Q: The target is a bacterial Cupin 2 conserved barrel domain-containing protein, with this sequence: MEENYQPPQQVEKGPGMTWRRHESGDFIDWHIAPRKQYLITLSGQVEIGLGDGTVFTLGAGDAMLAEDLTGQGHTTKAVGPEPRISVAIPVE

The starting binder is a nanobody, numbered sequentially: QVKLEESGGGSVQAGGSLRLSCAASGHTGDVYAMGWFRQVPGKEREGVARIYTEDGSIWYADSVRDRFTISQDNAKNTVYLQMNSLKLEDTAIYYCTLFIEDLRVSGEVTTVWGQGTQVTVSS

Co-folded model of the target and the binder:
Amino acid sequence: MEENYQPPQQVEKGPGMTWRRHESGDFIDWHIAPRKQYLITLSGQVEIGLGDGTVFTLGAGDAMLAEDLTGQGHTTKAVGPEPRISVAIPVE
Amino acid sequence: QVKLEESGGGSVQAGGSLRLSCAASGHTGDVYAMGWFRQVPGKEREGVARIYTEDGSIWYADSVRDRFTISQDNAKNTVYLQMNSLKLEDTAIYYCTLFIEDLRVSGEVTTVWGQGTQVTVSS
Repeated sequence: MEENYQPPQQVEKGPGMTWRRHESGDFIDWHIAPRKQYLITLSGQVEIGLGDGTVFTLGAGDAMLAEDLTGQGHTTKAVGPEPRISVAIPVE
Repeated sequence: QVKLEESGGGSVQAGGSLRLSCAASGHTGDVYAMGWFRQVPGKEREGVARIYTEDGSIWYADSVRDRFTISQDNAKNTVYLQMNSLKLEDTAIYYCTLFIEDLRVSGEVTTVWGQGTQVTVSS
């Protein structure tokens, strides 16, 4: 147990999860998933735009499996009156 | 803050070649892919080519496969797009793109877009 001290704080690496916050109106233009992962919305709402023109909305309790590692990708827009809080959990 | 410097666009006759370059500078964090989108006025941006940082794998849109080649400078954040056998339908604004994931706190994913370079193919 010799490495218990951590001088600057860092996000630890591993297969764990990440916690995300986007203010309402935040927009991420076309992007691809960095890895296969579940995206679970805890609060707020998000609009997801796909390459075929499909747009759909996810709210609290909704999960999406992000698999678009190649191709056009998708767009992401936080909508509604509240910030979007979500988690990303890698599939492995 | 990341900055993208694009170059290499211009006009060329059908069947000709151009080479685009894109150099990223500034703190790039956890870049997981670089490449190009293109846009014809009045249409959505469409993906063209991409290199993935982790394994060096490459993706091409079907419309450019076997005509375009993407490559990367190993020691630098620079990618190149060699465009051969250009067709009239390749006329577009080409945007260098860089995909970043913040693994430290937010897990946030962002796309950095260049200012765009015009490629014009004429008959």

A: All structures and binding changes here are a computational model's predictions, not observations.

Q: The first variant is V109P in CDR3, where the binder's Val109 rests against the target's His31 and Pro34. What happens?

A: The calculation favors it, and it becomes the working design. Pro109 keeps those contacts and may stiffen the loop in a useful shape. The binder's Tyr52 also shifts from target Leu69 toward Ala33 and Pro34.

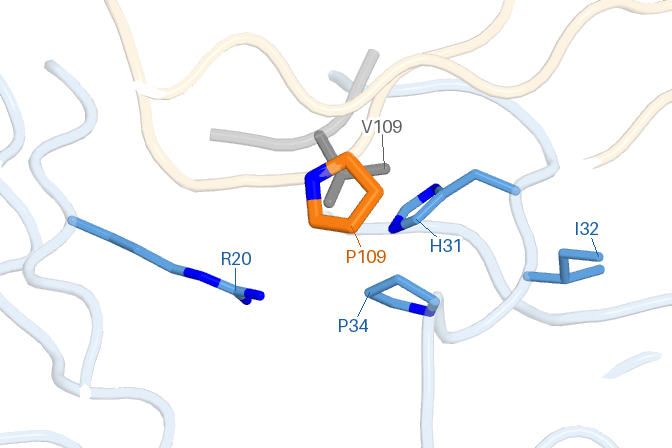
V109P beside target Arg20, His31, Ile32 and Pro34, with the old side chain gray, the new one orange and the target blue. Dashes in these pictures mark polar contacts in a single prediction; a bond that most other predictions lack is treated as absent in the text.

Q: The binder's Thr111 hydrogen-bonds to the backbone of target Trp30. What about T111Y?

A: It is strongly disfavored. Tyrosine lies against target Ile28 and His31, but the hydrogen bond is gone. The site probably suits a short polar group that fits close to the backbone.

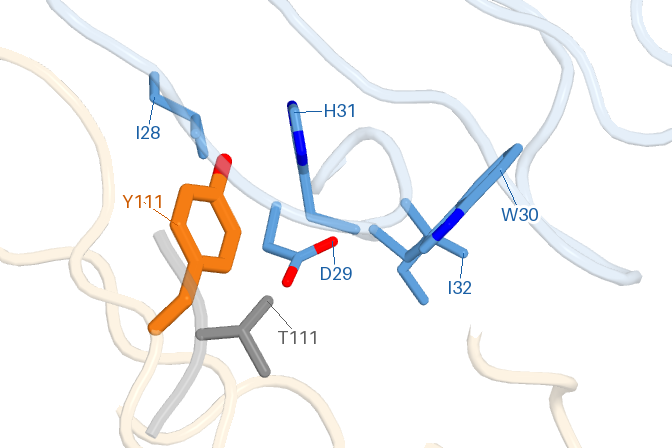
T111Y with target Ile28, Trp30 and His31.

Q: In CDR3, Phe99 contacts target His31 and Ile32, while Glu101 meets Pro34 and forms a salt bridge with Arg35. How do F99M and E101S fare together?

A: The calculation strongly disfavors the pair and finds no reliable binding pose. Serine cannot form the salt bridge and methionine is floppier than a ring, but neither can be blamed alone.

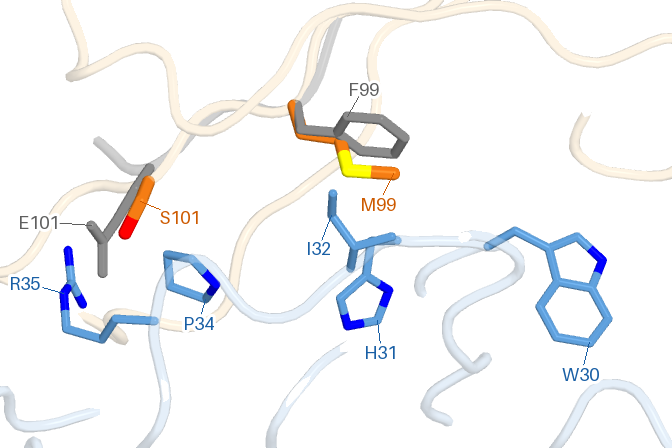
F99M and E101S overlaid on the earlier pose, near target His31, Ile32, Pro34 and Arg35.

Q: And G107P, where the binder's glycine only grazes target Val11, Trp19 and Arg20?

A: That swap is disfavored, even though proline leans on Arg20 and hydrogen-bonds to it through the backbone. The loop may need glycine's flexibility here.

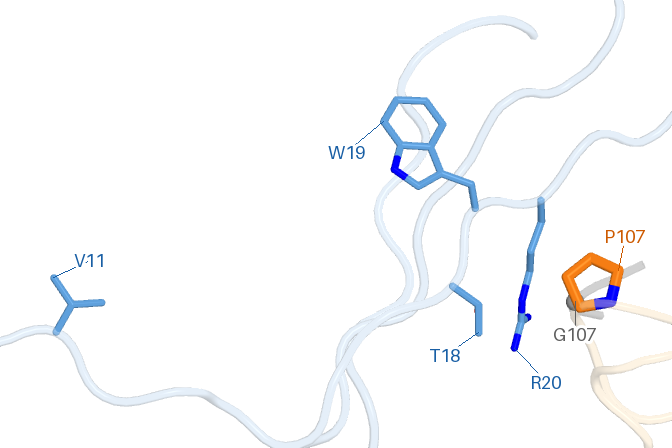
G107P with target Val11, Trp19 and Arg20.

Q: Tyr32 in CDR1 covers target Ile32, Ala33 and Pro34 and hydrogen-bonds to Ile32's backbone. What does Y32R do?

A: The calculation disfavors it. Arginine bonds to the backbone of Pro34 instead, but loses the ring's packing and brings positive charge near target Arg35. Both probably cost something.

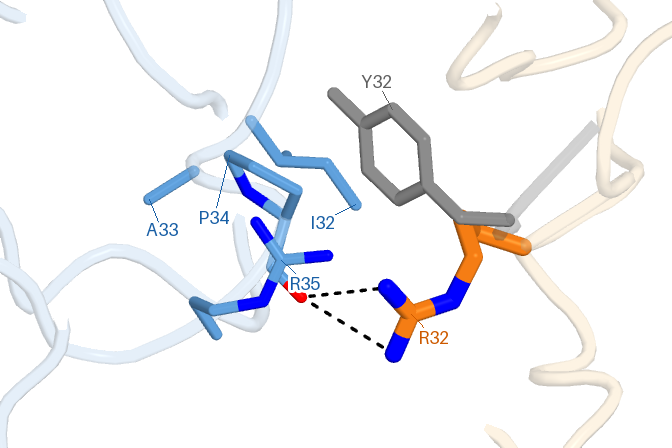
Y32R with target Ile32, Pro34 and Arg35.

Q: What if Y32D replaces that same ring over target Ile32 to Pro34?

A: This is strongly disfavored, with no dependable pose. Aspartate is probably too short and polar to cover the patch, despite the positive charge nearby.

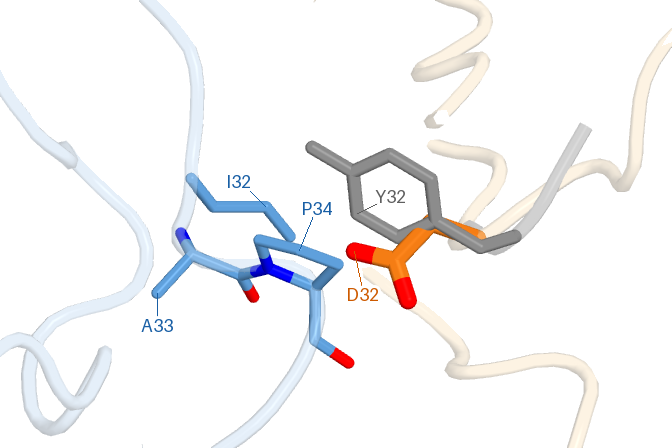
Y32D overlaid on the earlier pose, near target Ile32, Ala33 and Pro34.

Q: How does F99L fare, changing the binder's contact with target His31 and Ile32?

A: The calculation strongly disfavors it and cannot place the binder with confidence. In this setting, the smaller leucine may give too little support.

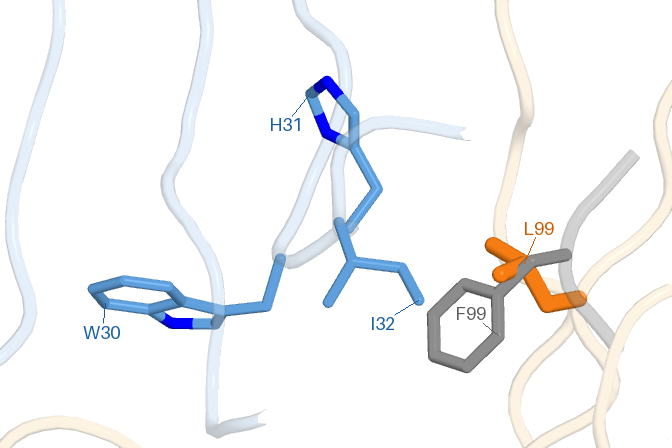
F99L with target Trp30, His31 and Ile32.

Q: Y32L puts an aliphatic side chain where the binder's tyrosine meets target Ile32, Ala33 and Pro34. What is predicted?

A: It comes out disfavored. Leucine retains only the Pro34 contact, suggesting that hydrophobicity alone cannot replace tyrosine's broad ring and hydrogen bond.

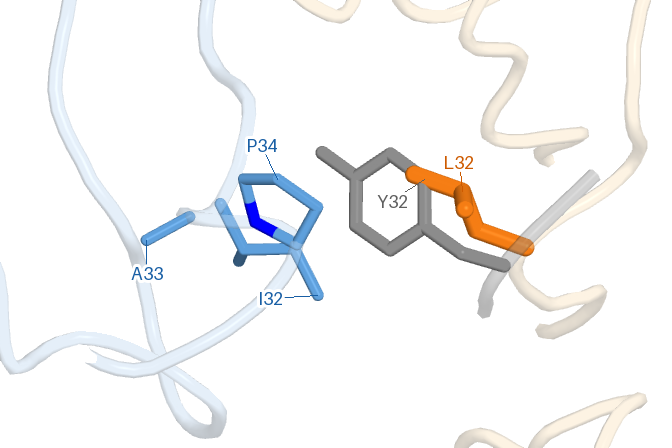
Y32L with target Ile32, Ala33 and Pro34.

Q: Tyr52 in CDR2 touches target Ile32 and Pro34 and hydrogen-bonds to Ala33's backbone. What about Y52F?

A: The calculation is essentially indifferent, so tyrosine stays. Phenylalanine keeps only the Ile32 contact, which suggests the hydroxyl's bond adds little.

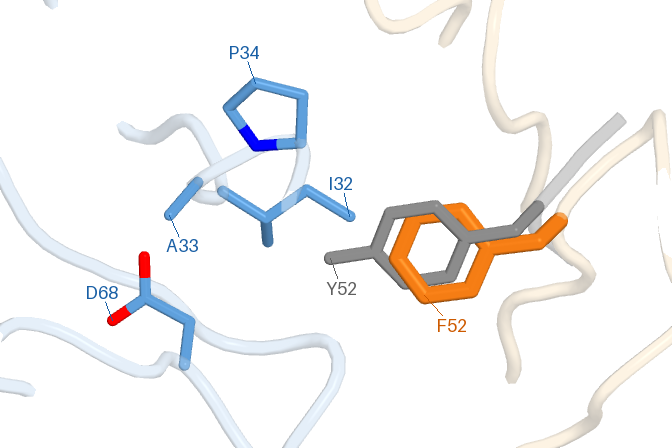
Y52F with target Ile32, Ala33 and Pro34.

Q: And E101I, at the binder glutamate that touches target Pro34 and pairs with Arg35?

A: It is disfavored. Isoleucine still reaches Pro34, so the missing salt bridge is the likely cause.

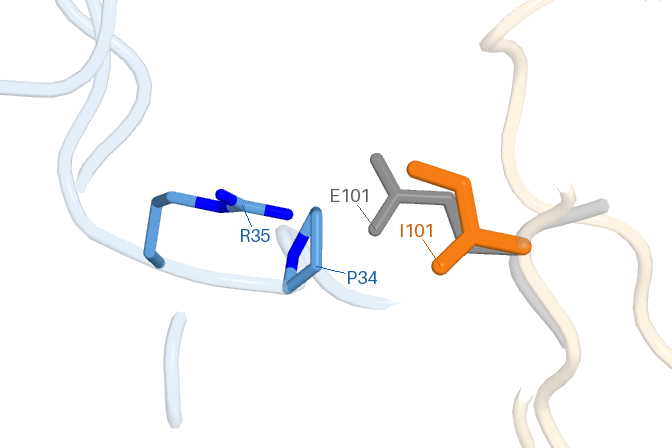
E101I with target Pro34 and Arg35.

Q: Y32E changes the ring on target Ile32 to Pro34, and S106K changes a CDR3 serine that skims target Val11 and Arg21. How does the combination do?

A: It is strongly disfavored by the calculation, and no convincing pose emerges. That echoes Y32D, though the lysine may contribute too.

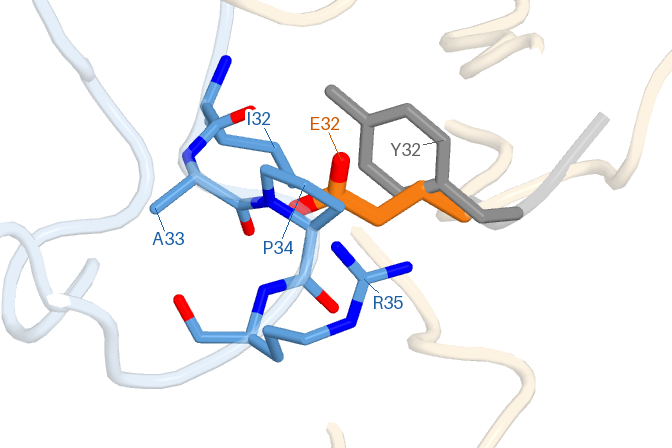
Y32E overlaid on the earlier pose, near target Ile32, Pro34 and Arg35.

Q: What about S106P alone, at that serine lightly brushing target Val11 and Arg21?

A: The calculation disfavors it. Proline gains a backbone hydrogen bond with target Thr18, but the binder's Phe37 loses target Gln72, and its Tyr52 loses Ala33 and Pro34. As at position 107, rigidity may suit this stretch poorly.

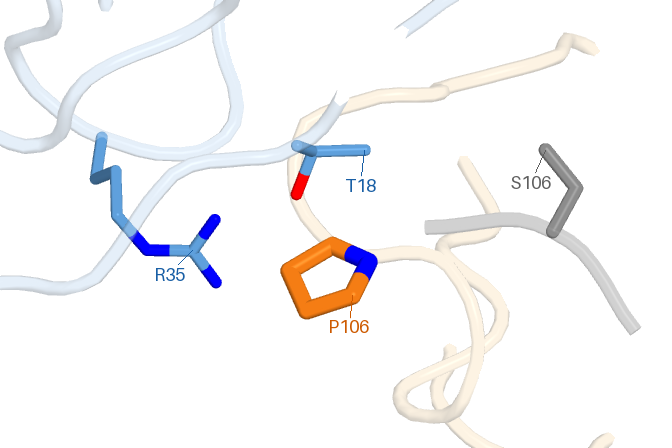
S106P near target Thr18 and Arg35, with the old binder overlaid on the new pose.

Q: Y52R replaces the tyrosine on target Ile32, Ala33 and Pro34, while S106G trims the serine near target Val11 and Arg21. What is the result?

A: The pair is favored and joins V109P in the working design. Arg52 only grazes target Pro34 and Leu69, and Gly106 is just as loosely placed by Thr18 and Trp19. The binder's Arg50 regains a bond to target Gly71's backbone, but so it does in several disfavored variants. The contacts do not explain the gain, and neither swap can take sole credit.

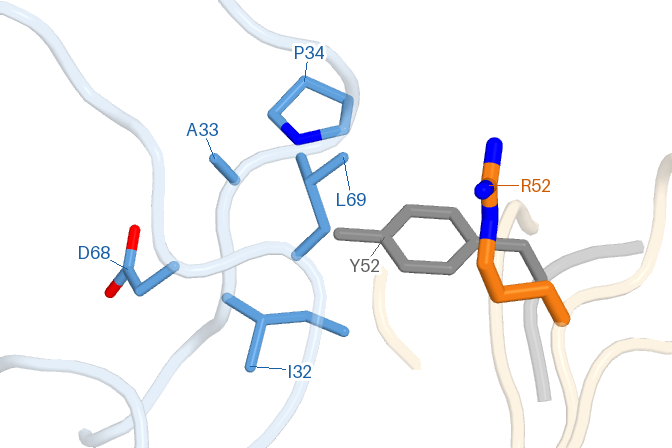
Y52R with target Ile32, Ala33, Pro34 and Leu69.

Q: In CDR3, Leu103 has only faint contact with target Thr18 and Arg35, as does Thr110 with Ile28. What do L103E and T110R bring?

A: They are neither favored nor disfavored, and are not carried forward. Glu103 forms a salt bridge with target Lys13, while Arg110 remains marginal. An exposed charge pair may gain little over contact with water.

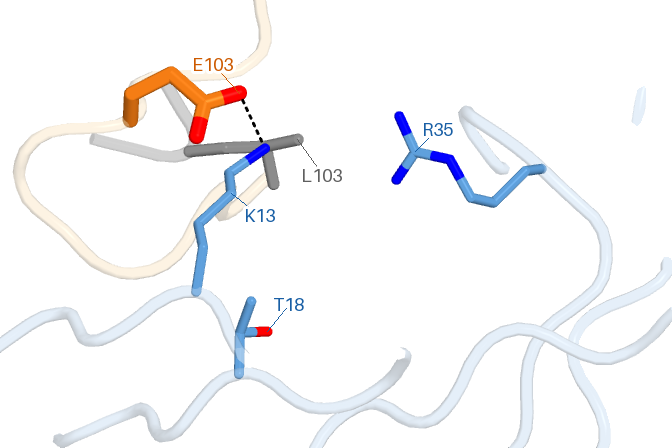
L103E with target Lys13, Thr18 and Arg35.

Q: The binder's Phe99 still sits on target His31 and Ile32. What does F99L do in the current working design?

A: This time the calculation favors it, and it is kept. Leucine holds both contacts, the binder's Arg50 adds bonds to the backbone of target Trp30 and Gln72, and its Phe37 regains Gln72. The smaller side chain may let these neighbors settle differently. Only Y52R and S106G separate this from the earlier F99L variant, so its effect evidently depends on one or both.

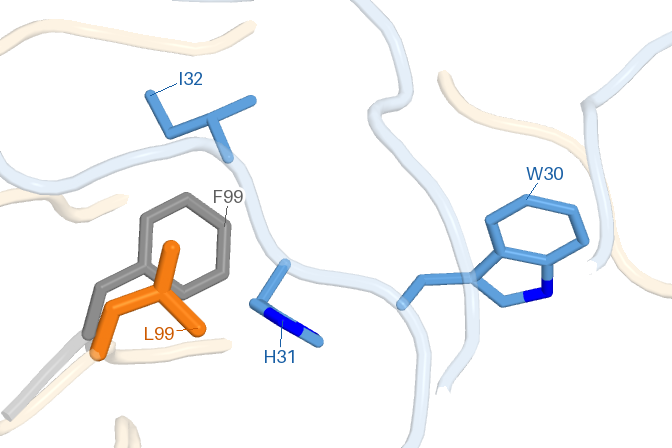
F99L with target Trp30, His31 and Ile32.

Q: What about R104S and V105Q, at CDR3 residues with no lasting target contact?

A: The calculation sees little difference, and the working design stands. The new residues make no stable contact either, which probably explains it.

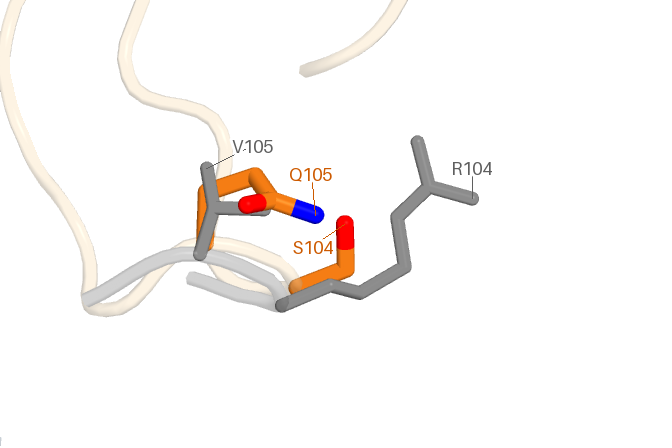
R104S and V105Q, with no target residue close enough to draw.

Q: Trp59 in CDR2 lies against target Gly71 and Gln72, and the binder's Leu99 against His31 and Ile32. How do W59Y and L99A fare?

A: Together they are strongly disfavored. Tyr59 still finds target Thr70 and Gly71, but Ala99 loses its hold, and the binder's Arg50 loses its bonds to Trp30 and Gln72. A gap at position 99 is a plausible cause, though the swaps are not separated.

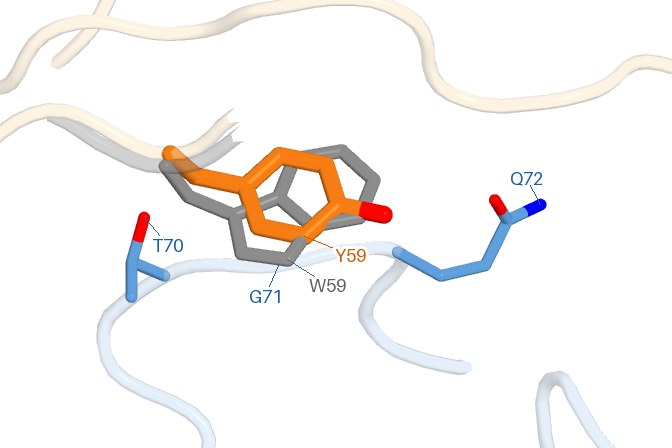
W59Y with target Thr70, Gly71 and Gln72.

Q: Which design is best overall?

A: The one carrying V109P, Y52R, S106G and F99L, which the calculation strongly favors over the start, with a confidently predicted interface.

Its sequence is: QVKLEESGGGSVQAGGSLRLSCAASGHTGDVYAMGWFRQVPGKEREGVARIRTEDGSIWYADSVRDRFTISQDNAKNTVYLQMNSLKLEDTAIYYCTLLIEDLRVGGEPTTVWGQGTQVTVSS

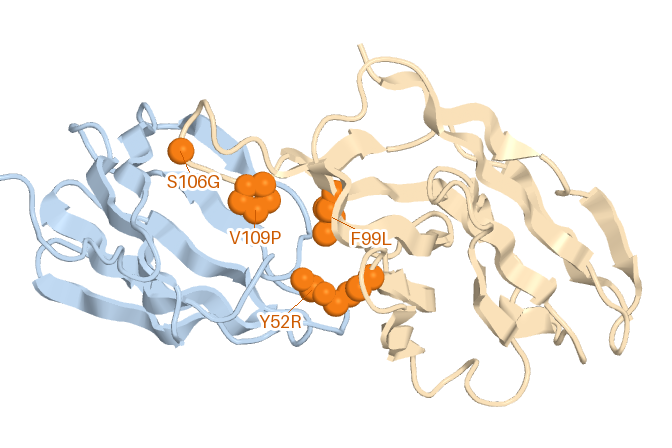
The final complex, with the target pale blue, the binder pale orange and the changed side chains as orange spheres.

Q: What does this target want from a binder?

A: The predictions favor covering the target's loop from Asp29 to Arg35 with close packing and hydrogen bonds to its backbone. On the binder, that means tyrosine at 32, a small polar threonine at 111, proline at 109 and glutamate at 101 to pair with target Arg35. Position 99 wants a substantial hydrophobic side chain, with leucine favored only alongside Arg52 and Gly106.

In the final model, the binder's Arg50 and Arg52 bond to backbone in that loop and the one from target Leu69 to Gln72, supported by packing from binder Phe37, Trp59 and Trp113. Flexible Gly106 and Gly107 bond to the target strand around Arg20, which also pairs with the binder's Glu108.

The predictions argue against charged or aliphatic replacements for the binder's Tyr32, a bulky ring at 111, loss of the acid at 101, and proline at 106 or 107. The peripheral swaps at 103 to 105 and 110 offer no predicted gain.